# Minibinder substitutions against a cupin domain-containing protein

The binder covered a stretch of strands and loops on a cupin domain-containing protein from Pseudomonadota, where a hydrophobic strand edge lay among acidic side chains.

Target: MSGITPFELATHPTAGKTMFQLPKLECKIVHGIPYEAGSTETKKPHIPGTGGKPVEGITPETTGCREITFSLFELAPGAEDGPVHIHEHETSGYVVSGALALMHGDGLEKYEIAKAGSFVFVPPGVPHFIENASQEEPCAVLLTRYVTETDTTAVILPDMEKLRLARKQHLTAAAA

Starting binder, 64 residues: MKHLTILDRLRILREDLGVRFRYEDLGGGRVIIYADDLDDARAIIAFLRAVKRDQELREYFSNR

Backbone model:
Amino acid sequence: MSGITPFELATHPTAGKTMFQLPKLECKIVHGIPYEAGSTETKKPHIPGTGGKPVEGITPETTGCREITFSLFELAPGAEDGPVHIHEHETSGYVVSGALALMHGDGLEKYEIAKAGSFVFVPPGVPHFIENASQEEPCAVLLTRYVTETDTTAVILPDMEKLRLARKQHLTAAAA
Amino acid sequence: MKHLTILDRLRILREDLGVRFRYEDLGGGRVIIYADDLDDARAIIAFLRAVKRDQELREYFSNR
Repeated sequence: MSGITPFELATHPTAGKTMFQLPKLECKIVHGIPYEAGSTETKKPHIPGTGGKPVEGITPETTGCREITFSLFELAPGAEDGPVHIHEHETSGYVVSGALALMHGDGLEKYEIAKAGSFVFVPPGVPHFIENASQEEPCAVLLTRYVTETDTTAVILPDMEKLRLARKQHLTAAAA
Repeated sequence: MKHLTILDRLRILREDLGVRFRYEDLGGGRVIIYADDLDDARAIIAFLRAVKRDQELREYFSNR
């Protein structure tokens, strides 16, 4: 209970001018270059170090957005995007093309395939892992989540990563 | 009260709340956090969410 009380705030000489400022952001179009016939301009660099290839989207880096990201994420055939983790934000996705596989649950007991046209939801605190469900076709997913203060809002679960490898062998045989 | 850095938050988790975890400091406010126990992992994210909400409110009332 420190700082200014609500009453002091309401009567402060500058309260109405500075306290409720919105971020000074502009409307922006972030031009994508899809692999499909609609691509006409420049290639964008693939960001290394993941199982996927991001396409430019709505991020703090591209727009200065402070609340919501919205980006395309591609997984090459057979690609995995691990290790198993939880995060603080909700992540929602829409599978644009191909098929996304999601392994999830407190024991990683569920393995589900989301085909193109599916919506995917990952709540805070649920262990999960994603991969491309196909060894032959790429998978593209639009992902959205809250912008977090740091990239450190995820916690990696090494013991569950070991479980993932064991259960993937089991569950992939059952789910196919 | 000053803005808590990520390392300040991790110290509180470990020392005051008894949460067990490891981390690697990547610099620039970035860390990688590892937890063996899912309950510890969930406590970490619950705390980070709560601190974020508290600091946003403090900044709202303090930045003038």

All structures and outcomes here were predicted by computation, and none was tested experimentally.

The binder's second strand paired with the backbone of target Ile156, while its second helix crossed target Ile86, Glu88 and Val155. Each mutant was made from and compared with the reference, the best design up to that point. Substitutions came in groups, so explanations for individual positions are inferences.

## L38K, L48V and R64K

In predicted binding, L38K, L48V and R64K were a step backward from the starting reference. On the binder's second helix, Lys38 stayed beside target Asp106 without forming a salt bridge and exchanged target Pro127 for Met160. Binder Val48 met target Thr153, while the terminal Lys64 lost target His12. Losing leucine's nonpolar fit against proline may have contributed.

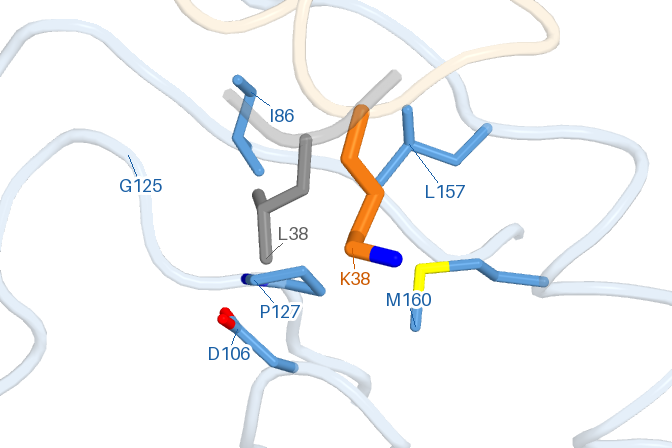
L38K near target Asp106, Pro127 and Met160, with the old side chain gray, the new one orange and target residues blue. In every panel, a dashed line is a polar contact in that particular model; the description keeps to bonds found in a majority of the models.

## I33T, A41T and I44V

I33T, A41T and I44V were expected to weaken binding greatly, and the mutant could not be placed reliably. All three original side chains had touched target Val155, so adding hydroxyl groups and removing hydrocarbon plausibly spoiled a hydrophobic cluster.

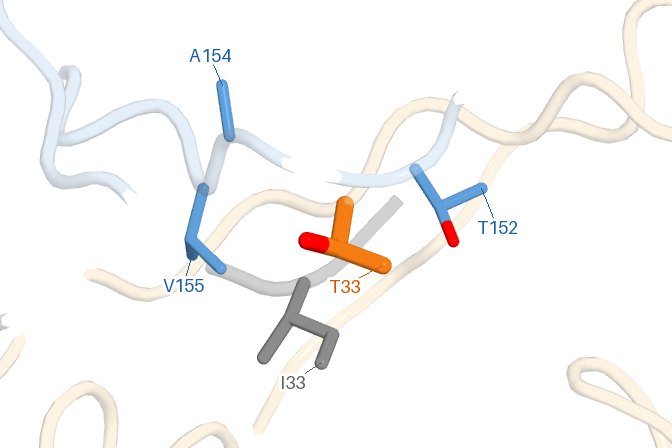
I33T beside target Thr152, Ala154 and Val155.

## L48R, K52R and R58N

With L48R, K52R and R58N, the modelled binder outperformed the reference. Binder Leu48 had only grazed target Glu88, whereas Arg48 formed a salt bridge with it and hydrogen-bonded to the backbone of target Thr153. A long, positive side chain seemed suited to this acidic patch. Binder Arg52 traded a backbone bond to target Val147 for contact with target Tyr146, and binder Asn58 made no lasting contact. All three substitutions were carried forward.

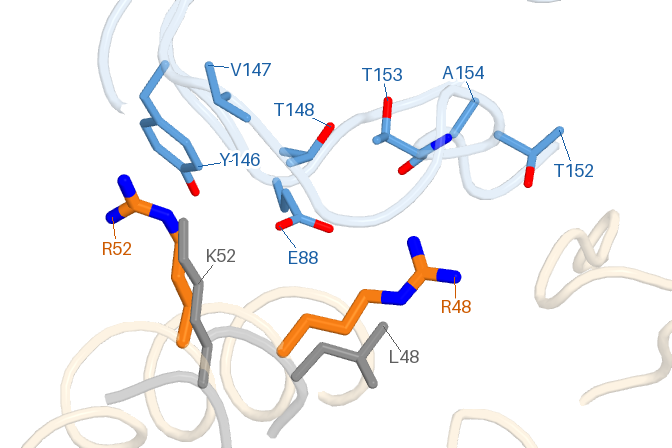
K52R and L48R near target Glu88, Tyr146 and Thr153.

## I33V, A35L and I45V

Once I33V, A35L and I45V were made, the binder was predicted to grip far more loosely than the reference. Strand pairing survived, but the shorter binder Val45 no longer reached target Pro124, and binder Ala41 and Ile44 left target Val155. The helix probably sat less snugly on the hydrophobic surface.

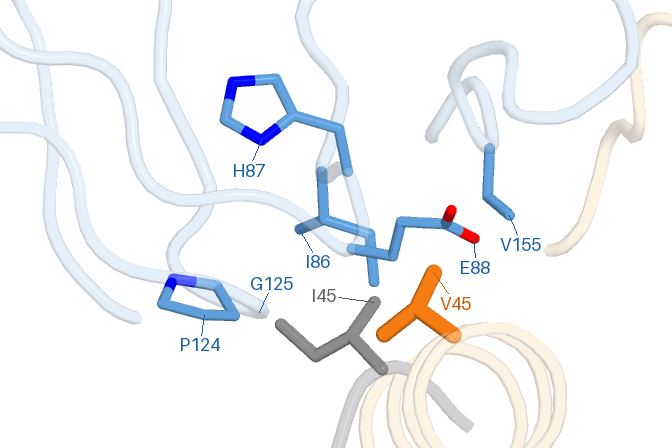
I45V near target Ile86, His87, Glu88 and Pro124.

## R9K, L38K and R52I

The computed outcome of R9K, L38K and R52I for target engagement was a loss. On the binder's first helix, Lys9 dropped the salt bridge to target Glu149. Binder Lys38 exchanged target Asp106, Pro127 and Leu157 for Met160, and binder Ile52 lost target Tyr146. Any of these could have mattered.

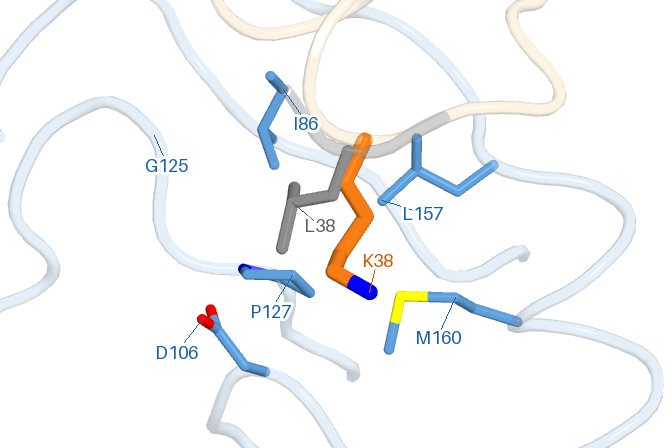
L38K among target Asp106, Pro127, Leu157 and Met160.

## A35G, R52E and R64S

For predicted binding, A35G, R52E and R64S were a large step backward. Binder Glu52 gained hydrogen bonds to target His89 and Thr148 but brought a probably repulsive charge close to target Glu88. The salt bridges from binder Arg9 and Arg30 also disappeared. Binder Gly35 kept its backbone bond, and position 64 remained unengaged.

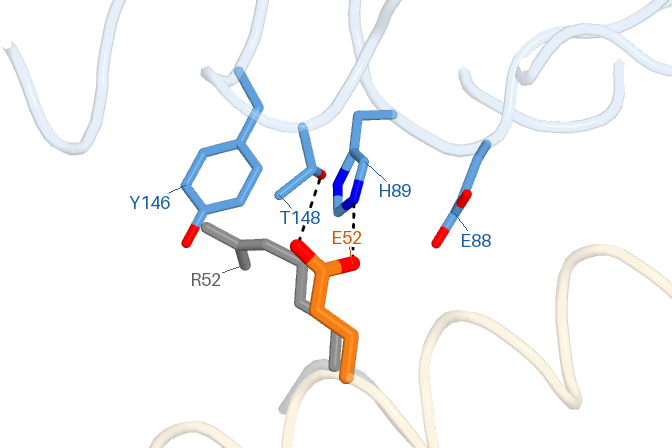
R52E near target Glu88, His89 and Thr148, with the old binder laid onto the new pose.

## R30K, A35S and I45P

The prediction for R30K, A35S and I45P was weaker binding. Binder Lys30 lost the salt bridge to target Asp151, while binder Ser35 preserved its backbone bond. Binder Pro45 retained target Glu88 but gave up target Ile86, His87 and Pro124. Proline may also have strained the helix.

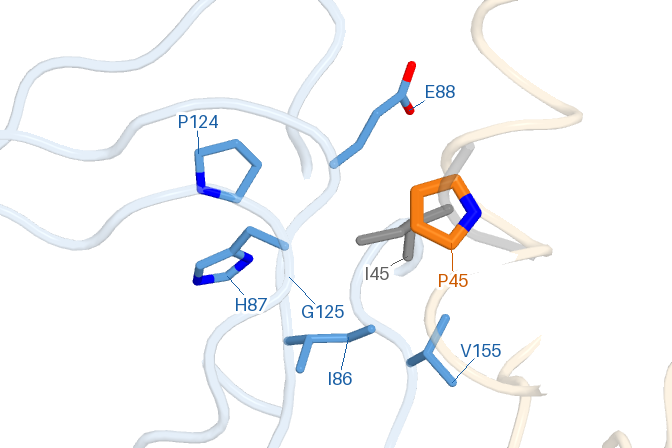
I45P near target Ile86, His87, Glu88 and Pro124.

## R9F, A41E and R49F

With R9F, A41E and R49F, the modelled binder fell far short of the reference and had no dependable placement. Phenylalanines could not reproduce the arginines' polar bonds to target Glu149 and Glu88. Binder Glu41 would also have put a charge where alanine had nestled against target Ile86 and Val155.

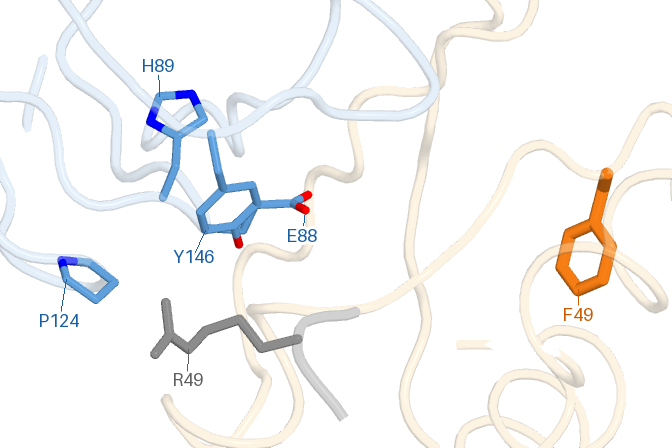
R49F near target Glu88 and Tyr146, with the mutant laid onto the earlier design's pose.

## L26R, A35G and I44V

After L26R, A35G and I44V, the expected grip was looser. Binder Arg26, on the first strand, only brushed the target, and binder Gly35 and Val44 kept their partners. Binder Leu38 lost target Leu157, and binder Arg48 moved its backbone bond from target Thr153 to Thr152. These small changes did not clearly explain the result.

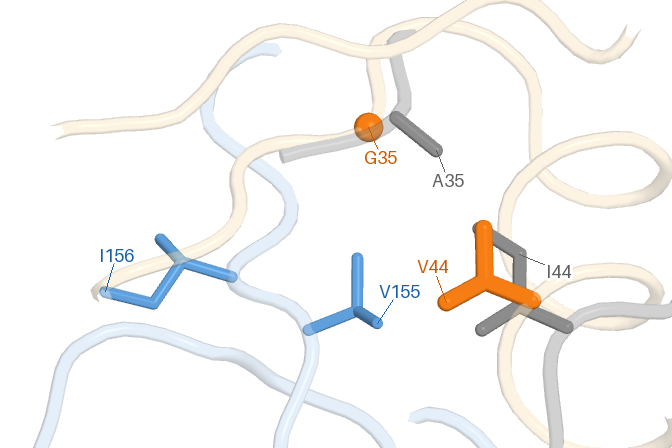
A35G and I44V beside target Val155 and Ile156.

## I32L, I33P and Y60M

The predicted effect of I32L, I33P and Y60M on engagement was an improvement. Binder Leu32 and Met60 settled against target Ile156 and Phe20, respectively, which their predecessors had only skimmed. Binder Pro33 still touched target Val155 and kept the backbone bond to target Ile156, as proline can through its carbonyl. Closer nonpolar packing was a plausible cause. This mutant became the reference.

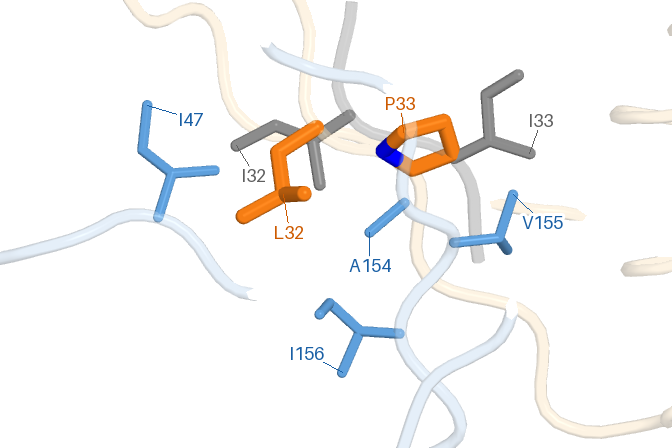
I33P and I32L beside target Val155 and Ile156.

## L32M, R48P and R64A

In terms of modelled binding, L32M, R48P and R64A were a setback. Binder Met32 added contact with target Ala154, but binder Pro48 surrendered the bonds to target Glu88 and Thr153, a likely cost. The binder shifted, and its Met60 left target Phe20. Binder Ala64 remained unengaged.

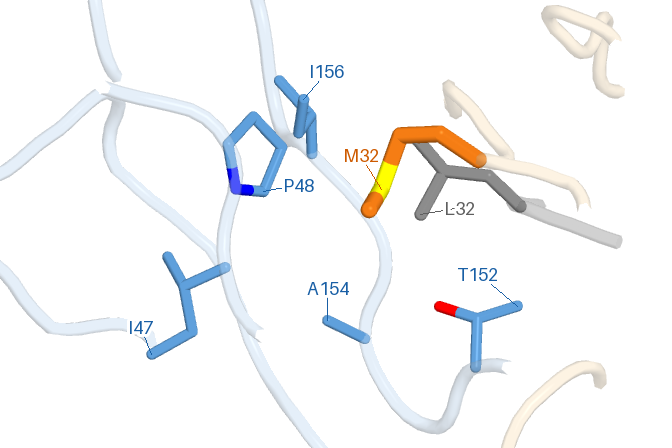
L32M near target Ala154 and Ile156.

## A35I, I45G and R52T

A35I, I45G and R52T were expected to weaken binding sharply, and no trustworthy arrangement emerged. Binder Gly45 removed the side chain that had spanned target Ile86 and Pro124, and binder Thr52 was probably too short to reach target Tyr146. The effect of binder Ile35 was unclear.

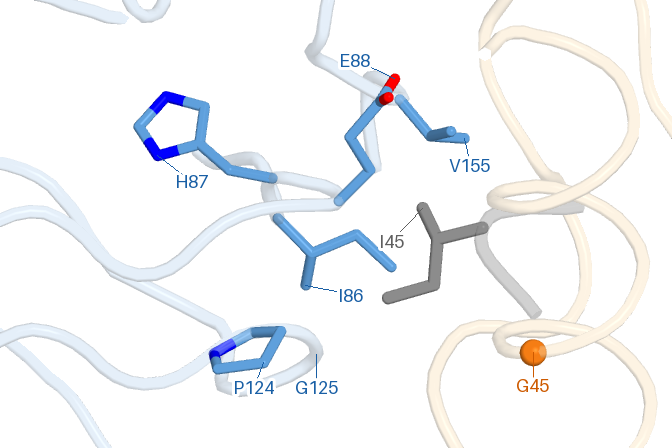
I45G near target Ile86 and Pro124, with the mutant laid onto the earlier design's pose.

## L32D, P33Q and R49H

With L32D, P33Q and R49H, the binder greatly underperformed the reference in prediction. Binder Asp32 and Gln33 lost their packing against target Ile156 and Val155, suggesting that this strand edge needed nonpolar partners. Binder His49 lost the hydrogen bonds to target Glu88 and Tyr146, and binder Arg48 lost its salt bridge.

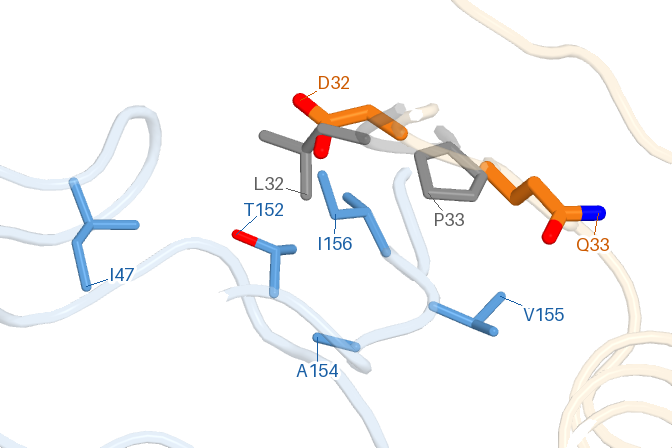
P33Q and L32D near target Thr152, Val155 and Ile156.

## V31M, R49H and R52E

Once V31M, R49H and R52E were in place, the computed hold was looser. Binder Met31 kept its backbone bond to target Thr152, but binder His49 and Glu52 both let go of target Tyr146. Glu52 again approached target Glu88, and repulsion may have outweighed its new hydrogen bond to target His89.

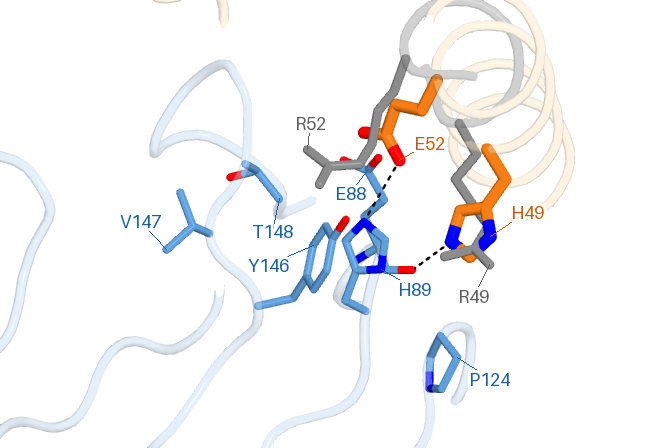
R49H and R52E near target Glu88, His89 and Tyr146.

## R9K, L38F and R49Y

The predicted result of R9K, L38F and R49Y was a large loss of engagement. Binder Lys9 kept its salt bridge this time, and binder Phe38 added target Met160. However, binder Tyr49 lost arginine's hydrogen bonds, and binder Ala41 moved from target Ile86 and Val155 to Leu157. The bulky rings may have unseated the helix.

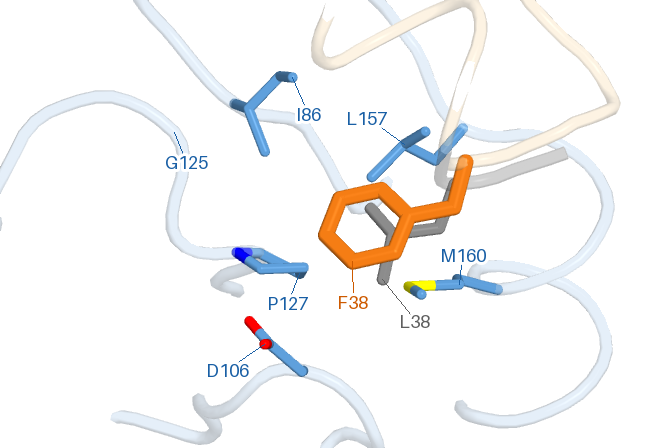
L38F among target Asp106, Pro127, Leu157 and Met160.

## D36N, L38W and R48K

For expected binding, D36N, L38W and R48K were a step down. Binder Asn36 removed a like charge beside target Asp159, and binder Lys48 kept the salt bridge to target Glu88. Binder Trp38 bonded to the backbone of target Gly125, while binder Arg42 lost its bonds to both that residue and target Asp106, perhaps crowded out by the indole.

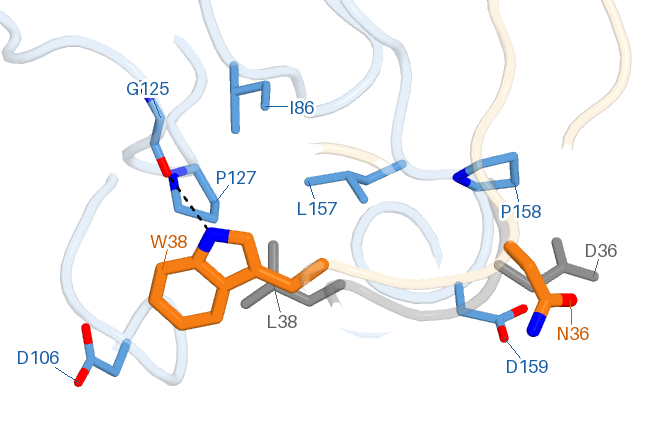
L38W and D36N near target Asp106, Gly125 and Asp159.

## The design with I32L, I33P, L48R, K52R, R58N and Y60M

The best design carried these six substitutions and was predicted to bind far better than the starting binder.

Final binder: MKHLTILDRLRILREDLGVRFRYEDLGGGRVLPYADDLDDARAIIAFRRAVRRDQELNEMFSNR

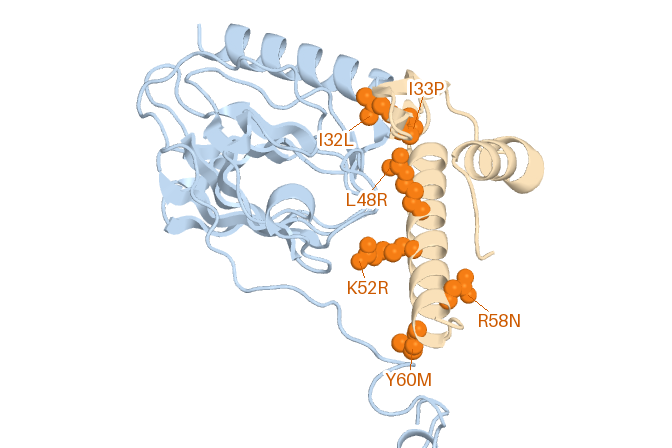
The final complex, with the target pale blue, the binder pale orange and side chains that differ from the start as orange spheres.

The predictions favored a binder strand paired with target Ile156 and nonpolar side chains at positions 32 and 33. On the binder's second helix, they favored a small Ala41 and full-sized Ile44 and Ile45 over the patch around target Ile86 and Val155, with Leu38 against target Pro127 and Met60 against target Phe20.

Around that core, they favored arginines: binder positions 9, 30, 42 and 48 paired with target Glu149, Asp151, Asp106 and Glu88, respectively, while 49 and 52 reached target Tyr146.

Although no substitution was tried alone, the predictions argued against polar residues in the hydrophobic core, shorter side chains at 44 or 45, proline in the second helix, lysine or aromatics at 38, replacing binder Arg49, and negative charge near target Glu88.